# Fitting a helical minibinder to a bacterial DUF5615 protein

This site on a bacterial DUF5615 domain-containing protein mixes hydrophobic side chains with acidic groups, arginines and exposed backbone. The chemical problem is to cover the nonpolar surface without leaving polar groups stripped of water and unpaired. All structures and binding outcomes here are computed predictions, and none has been measured.

Target sequence: MRILADENIDAQLVLELRNLGEDVVFIAELNPGIKDQEVFDIASVEKRILLTSDKDFGEIVFRQKKITEGVILLRLSGLSISNKISKLLTLIKDHKPEIPHSFSVVTKNNIRIRRR

Starting binder, 94 residues: SRAARIVDSVMRVQMIIILMRIERYAPPGDRAEIARRMRRFTREELEPLAKIPDPEELRRRRIAANKKVRRELRRLLREFRAANGGGGAAAAAQ

The two are predicted to dock like this:
Amino acid sequence: MRILADENIDAQLVLELRNLGEDVVFIAELNPGIKDQEVFDIASVEKRILLTSDKDFGEIVFRQKKITEGVILLRLSGLSISNKISKLLTLIKDHKPEIPHSFSVVTKNNIRIRRR
Amino acid sequence: SRAARIVDSVMRVQMIIILMRIERYAPPGDRAEIARRMRRFTREELEPLAKIPDPEELRRRRIAANKKVRRELRRLLREFRAANGGGGAAAAAQ
Repeated sequence: MRILADENIDAQLVLELRNLGEDVVFIAELNPGIKDQEVFDIASVEKRILLTSDKDFGEIVFRQKKITEGVILLRLSGLSISNKISKLLTLIKDHKPEIPHSFSVVTKNNIRIRRR
Repeated sequence: SRAARIVDSVMRVQMIIILMRIERYAPPGDRAEIARRMRRFTREELEPLAKIPDPEELRRRRIAANKKVRRELRRLLREFRAANGGGGAAAAAQ
């Protein structure tokens, strides 16, 4: 999958996705402090799934038809990095074909995937 | 390779950001020249990193290189705006 990770995603999660062979661009490595509108424009132009931990931004991006590739929302605040990695890897390993064009929400308790 | 694919994706997205900044902040007559210089600079800073096998070293080097790229863009924007401000006739003609 082609993924754009918002700057607030843990760097170790980006590393693990890249280790799985996913094509991840991480905003924090390129341009910290970039505005939400610019992140949205990049994801649209590059045809990338947005990976974010910001619920409001993720919902706005998904509702707007300009980004068709999908959104992954991580709601894993408070978990250890190893637990966050485990939850993210479960999503990728078990649900990868369902993620494109979907709104995928990962919490400590469940994974919810809503197709567009 | 994985390193080369990461570097290629990073260069492509960094250039998108650079072009958005040029469109917004550069004098209209200078956009193409600033874009050419930044495309060359970005490639020269990032492309050699594709050879780095260690993922953590590659990450550190990408962050440092992207910081240099951002600094160079700010430098060029300041230089071209200063030169255009002194000779502002081109901007008025647009």

The binder meets the target through helices 1 and 3. Each new design is made from the best design so far and compared with it.

## Design 1: R71A

Between the starting design and the R71A variant, neither is predicted to be the better binder. Binder Arg71, on helix 3, has no lasting contact with the target, nor does alanine, so there appears to be little to lose. The starting design stays.

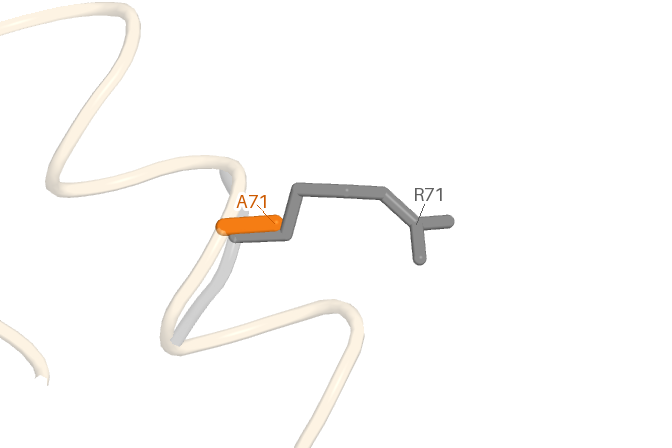
R71A, with no target residue near enough to draw; close-ups show the old side chain in gray, the new one in orange and target residues in blue. Each close-up shows one of several predicted models, with close polar atoms joined by dashes; a bond that most other predictions lack is treated as absent in the text.

## Design 2: V13M, R21Y, R70L

My read on V13M, R21Y and R70L: probably a large loss in predicted affinity. Beforehand, binder Val13 nestles among target Val25, Leu30, Ile42 and Glu46, and Arg21 forms a salt bridge with target Glu38. Binder Arg70 hydrogen-bonds to the target's Leu30 backbone and rests against Asn31. The variant cannot be placed reliably, so its contacts are unknown and no single change can be blamed. All three are dropped.

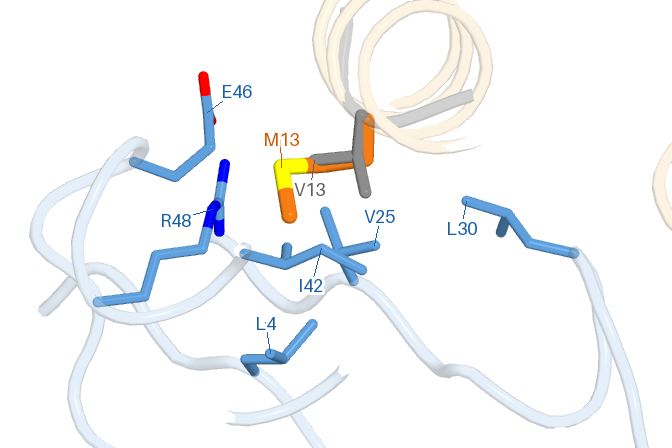
V13M laid onto the earlier pose, near target Val25, Leu30, Ile42 and Glu46.

## Design 3: I6L, M20R, R21N

If tested, the design with I6L, M20R and R21N is expected to come out level with the starting design. The binder shifts, and its position 6 moves from target Arg18 to Glu29. Binder Asn21 only grazes target Glu38, and binder Arg2 loses its hold on target Arg18 and Asn19. However, binder position 20 leaves target Glu38 and Ile42 for a salt bridge with target Asp41, which binder Arg24 also reaches. Gains and losses may cancel. None of the changes is kept.

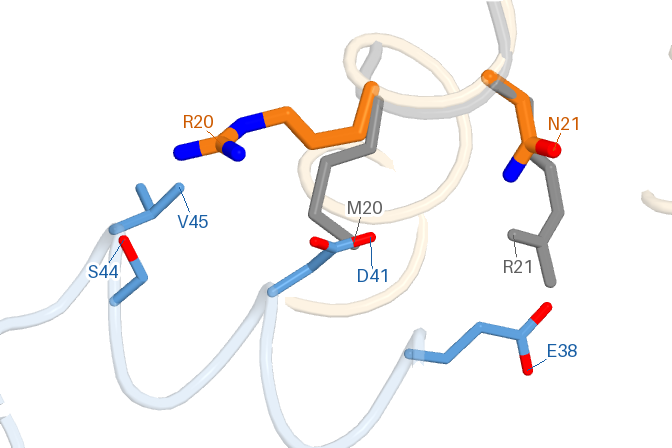
M20R and R21N, with the old binder laid onto the new pose, near target Glu38, Asp41, Ser44 and Val45.

## Design 4: R59M

Compared with the starting design, the binder carrying R59M shows a large gain in predicted affinity. On helix 3, Arg59 only brushes target Ala11 and Glu29, whereas methionine settles against target Ala11, Val14, Leu15, Phe26 and Glu29. A flexible, uncharged side chain probably suits this mostly hydrophobic patch, where burying a charge is costly. Binder Glu56 also gains a hydrogen bond to target Gln12, though binder Arg2 loses some contact. This becomes the best design so far.

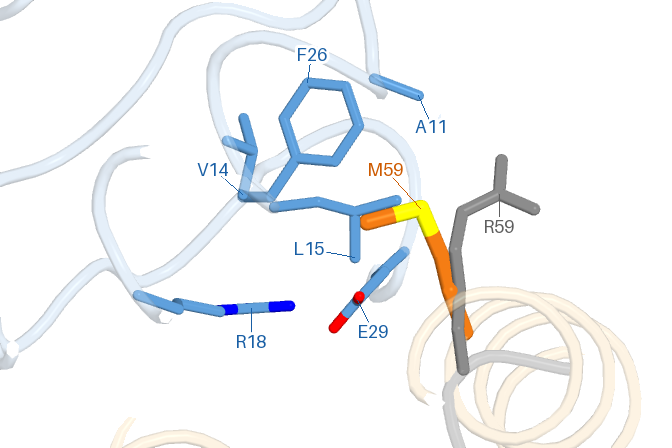
R59M among target Ala11, Val14, Leu15, Arg18, Phe26 and Glu29.

## Design 5: R21Q

With R21Q, predicted binding weakens. Binder Arg21, on helix 1, pairs with target Glu38, while the shorter, neutral glutamine merely skims target Asn31. The lost salt bridge is the likeliest cause, although binder Met59 also slips off target Ala11. Design 3 may have tolerated losing this bridge because it formed others nearby. Arg21 stays.

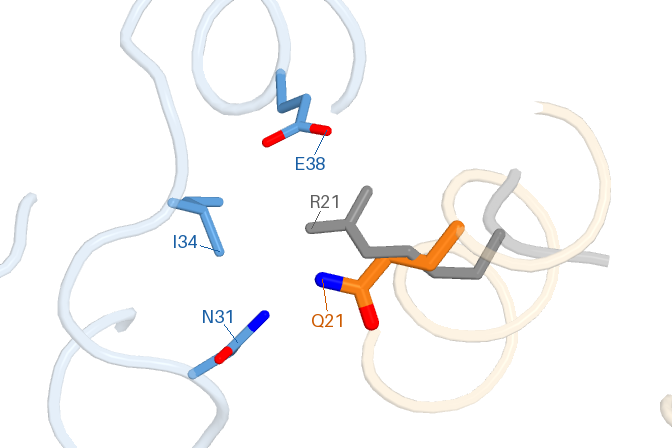
R21Q near target Asn31, Ile34 and Glu38.

## Design 6: R71A

R71A versus the best design so far: equivalent in predicted binding. With Met59 now in place, binder position 71 still makes no persistent target contact as either arginine or alanine. The change is not kept.

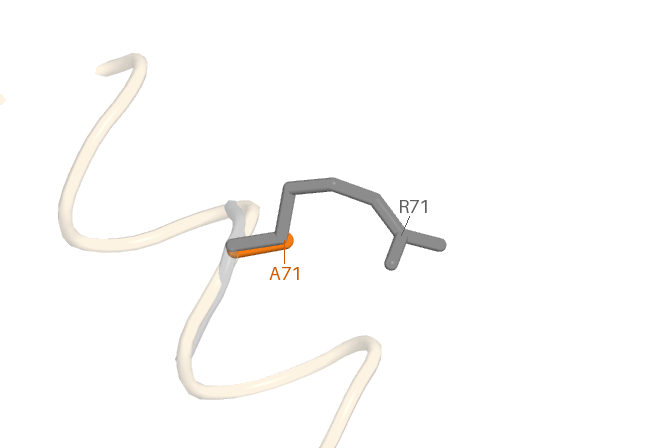
R71A, with no target residue close enough to be shown.

## Design 7: R2T

Of the best design so far and the R2T variant, neither is modelled as the stronger binder. At the start of helix 1, Arg2 hydrogen-bonds to the backbone of target Asn19 and lies against target Gly21. Threonine keeps only the Gly21 contact, which suggests that the hydrogen bond adds little. The binder retains Arg2.

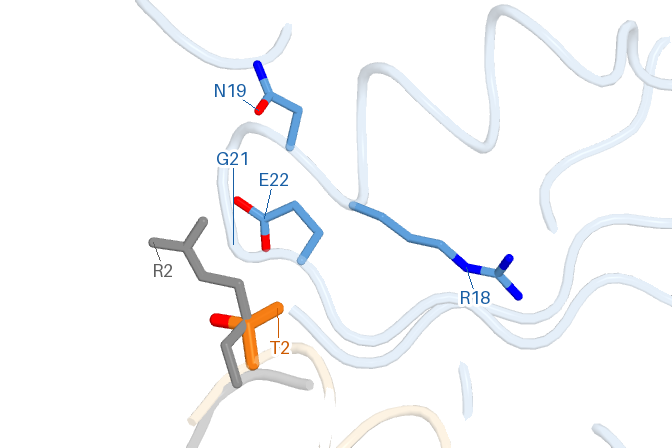
R2T beside target Arg18, Asn19, Gly21 and Glu22.

## Design 8: R2Y, R21T, R70L

I read R2Y, R21T and R70L as a probable large loss in computed affinity. They remove the binder arginines that engage the target's Asn19 backbone, Glu38 carboxylate and Leu30 backbone, respectively, and no trustworthy bound arrangement emerges. Positions 21 and 70 also change in design 2, which makes them suspects without separating their effects. The changes are discarded.

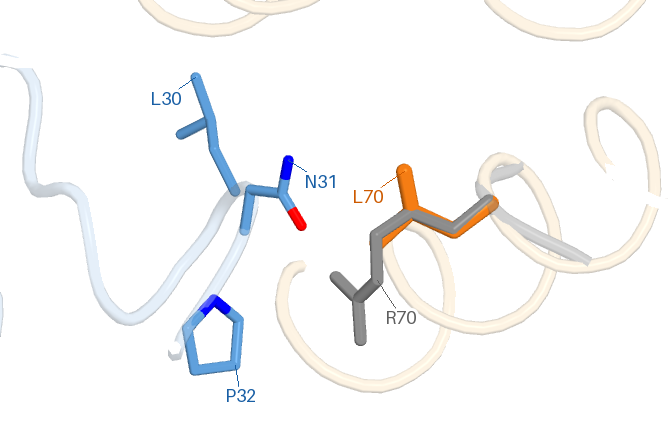
R70L laid onto the earlier pose, beside target Leu30, Asn31 and Pro32.

## Design 9: I16V, R62I, Q94E

In a test, I16V, R62I and Q94E together are expected to come out ahead of the best design so far. Binder position 16 shifts its contact from target Glu46 to Val45, a nonpolar partner for valine. Binder Ile62 lies against target Glu29 as Arg62 did, but without putting a positive charge near target Arg18. Position 94, in the binder's tail, has no regular contact either way.

Elsewhere, binder Arg2 gains hydrogen bonds to target Arg18 and Asn19, while binder Arg12 loses its salt bridge with target Glu46. Relief of repulsion is a plausible explanation, but no change is isolated. All three join R59M in the best design so far.

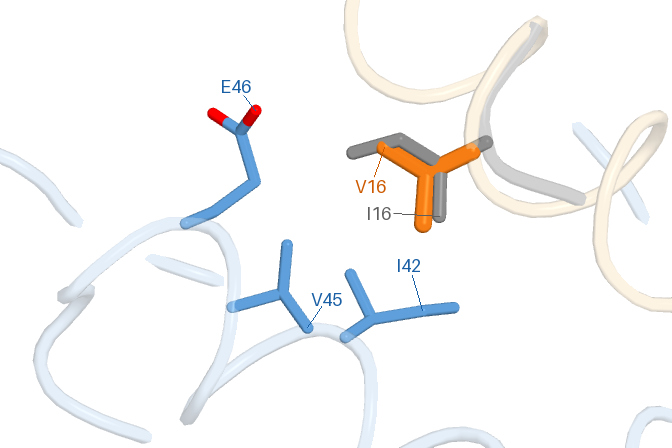
I16V near target Ile42, Val45 and Glu46.

## Design 10: N66I

Relative to the best design so far, the binder carrying N66I shows a large loss of predicted affinity. Asn66, on helix 3, hydrogen-bonds to the backbone of target Glu29 and touches target Leu30. Isoleucine keeps the Leu30 contact, but its side chain cannot form the bond. Binder Gln14 also loses its packing and backbone hydrogen bond with target Leu30. This stretch of backbone seems to need polar partners, despite the leucine it carries. Asn66 stays.

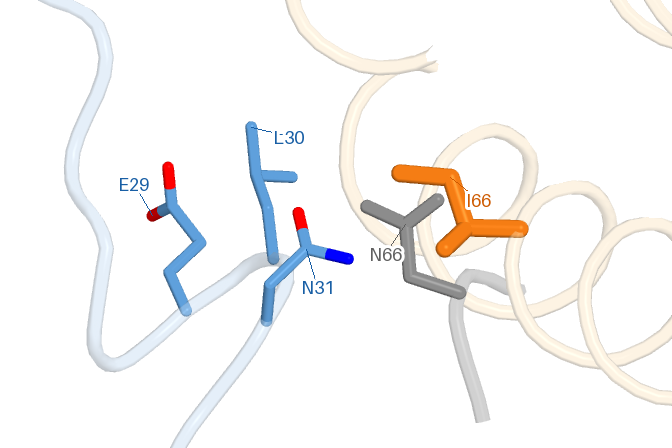
N66I beside target Glu29, Leu30 and Asn31.

## Design 11: E56V

With E56V, predicted binding holds steady. Binder Glu56, on helix 3, leans on target Leu15, which the shorter valine hardly reaches. Added hydrophobicity probably brings little without close contact, and the change is not carried forward.

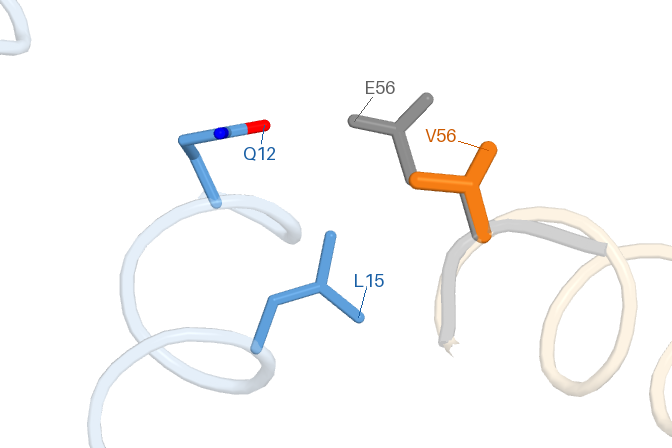
E56V near target Gln12 and Leu15.

## Design 12: V10G

V10G against the best design so far: computed to be equivalent. Binder Val10, on helix 1, sits against target Leu30, whereas glycine makes only glancing contact with target Val25 and Leu30. Binder Ile17 picks up target Asn31. Glycine usually costs both packing and helix stability, and the contacts do not clearly explain why it is tolerated. Val10 remains.

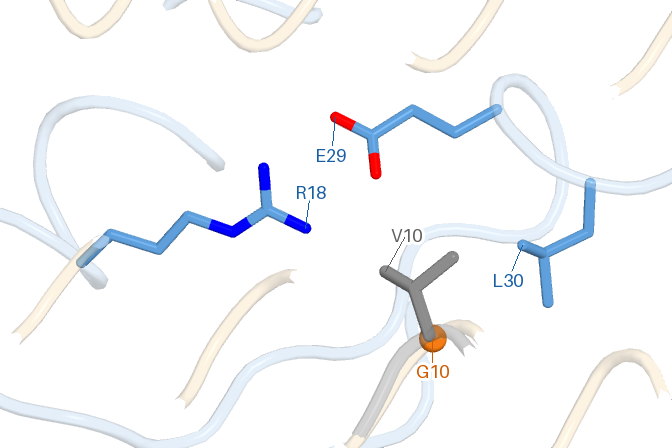
V10G near target Arg18, Glu29 and Leu30.

## Design 13: R12G, I62R, R70Q

Between the best design so far and the variant with R12G, I62R and R70Q, the better predicted binder is the former. Binder Gly12 removes a positive charge near target Arg2 and Arg48 but gives up most contact with target Glu46. Binder Arg62 forms a salt bridge with target Glu29, yet again brings like charge close to target Arg18. Binder Gln70 scarcely reaches target Leu30 and Asn31, losing the backbone hydrogen bond. Any of these could contribute, and none is kept.

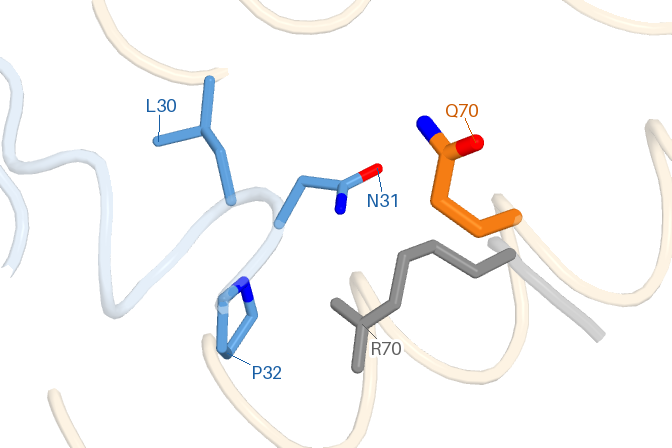
R70Q near target Leu30, Asn31 and Pro32.

## Design 14: R2K

My read on R2K: probably no real difference in predicted affinity. Binder Arg2 hydrogen-bonds to the backbone of target Arg18 and to both backbone and side chain of target Asn19. Lysine keeps only the Asn19 backbone bond. As with threonine, the lost bonds seem dispensable, perhaps because water readily replaces them. The change is set aside.

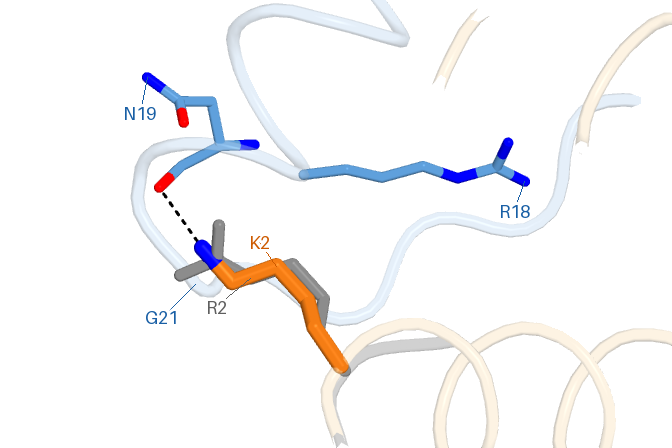
R2K beside target Arg18, Asn19 and Gly21.

## Design 15: S9Y, Q14M, R70K

If S9Y, Q14M and R70K are tested together, they are predicted to fall far behind the best design so far. Binder Ser9 hydrogen-bonds to target Asp23, while binder Gln14 and Arg70 both bond to the target's Leu30 backbone. The variant has no dependable placement to inspect. Tyrosine may crowd the interface, methionine cannot donate glutamine's hydrogen bond, and lysine may miss arginine's geometry, but their shares are unknown. All are dropped.

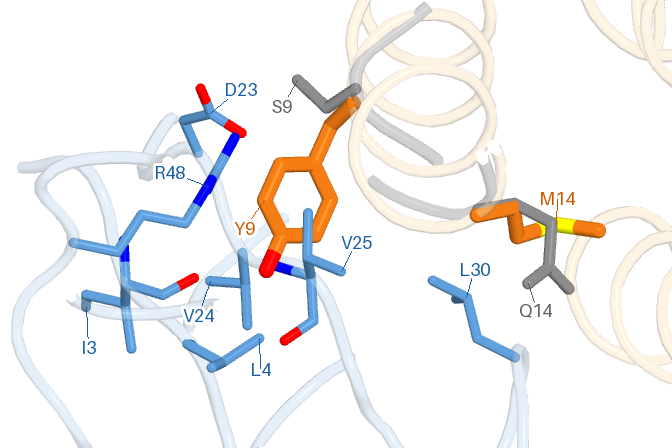
S9Y and Q14M laid onto the earlier pose, near target Asp23, Val25, Leu30 and Arg48.

## Design 16: M20R

Compared with the best design so far, the binder carrying M20R shows essentially no change in predicted affinity. Met20, on helix 1, rests against target Glu38, and arginine forms salt bridges with both target Glu38 and Asp41. Binder Ile17 trades target Ile34 for Asn31. The cost of drawing these charges out of water may offset the new bridges. Met20 stays.

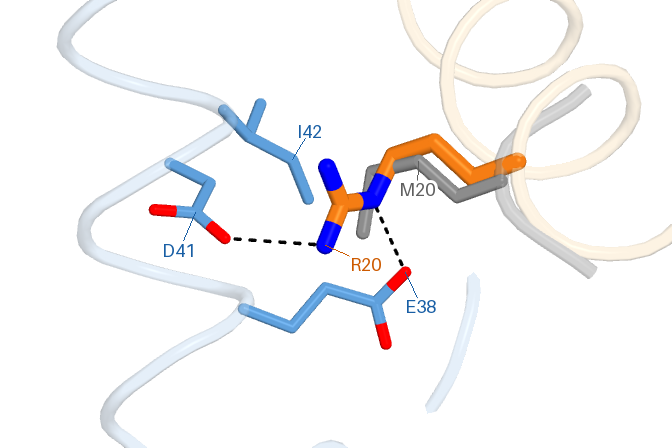
M20R near target Glu38, Asp41 and Ile42.

## Design 17: E44R, E45Q, A93M

With E44R, E45Q and A93M, modelled binding stays about the same. Binder positions 44 and 45 on helix 2, and 93 on helix 3, make no sustained target contact before or after. Making the binder more positive away from the interface appears to add nothing, and the changes are not kept.

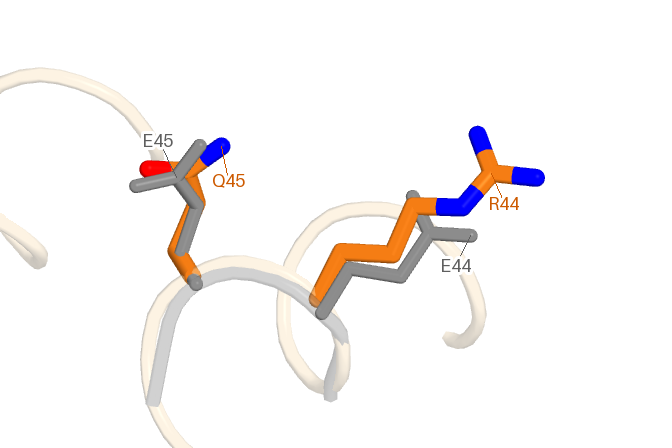
E44R and E45Q, with no target residue close enough to draw.

## What this target wants from a binder

The best design overall is design 9, which carries I16V, R59M, R62I and Q94E. It is predicted to bind far better than the start, with a confidently modelled interface.

Final sequence: SRAARIVDSVMRVQMVIILMRIERYAPPGDRAEIARRMRRFTREELEPLAKIPDPEELMRRIIAANKKVRRELRRLLREFRAANGGGGAAAAAE

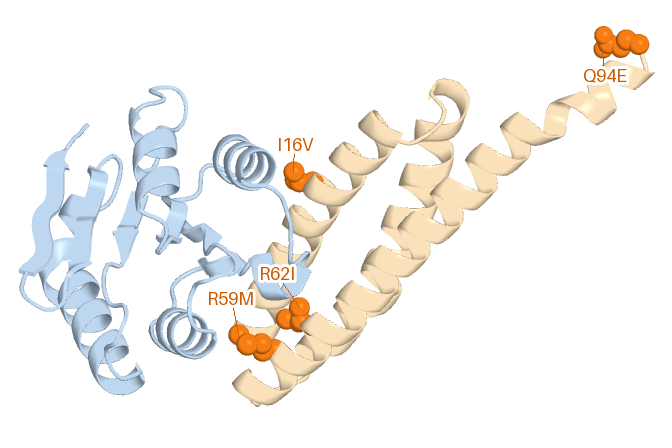
The final complex, with the target in pale blue, the binder in pale orange and side chains that differ from the start as orange spheres.

The predictions favor methionine at binder position 59, covering the hydrophobic patch around target Val14, Leu15 and Phe26. They also favor hydrogen-bond donors facing the target's Glu29 and Leu30 backbone. Binder Asn66 has the most direct support. Gln14 and Arg70 look worth keeping too: every design that replaces either fares worse, though always alongside other changes.

Binder position 21 is best left as an arginine that reaches target Glu38, while an additional arginine at 20 brings no predicted gain. Nonpolar binder Val13 and Ile17 cover target Leu30 and its neighbors, though neither is tested alone. Valine at binder position 16 and an uncharged isoleucine at 62 are favored only as part of a group with Q94E.

Binder positions 2, 10 and 56 tolerate the changes tried, as do 44, 45, 71 and 93 outside the interface. The predictions argue against putting arginine at the hydrophobic patch, removing the bridge to target Glu38 without a replacement, and trading hydrogen bonds to the backbone around target Leu30 for hydrophobic bulk.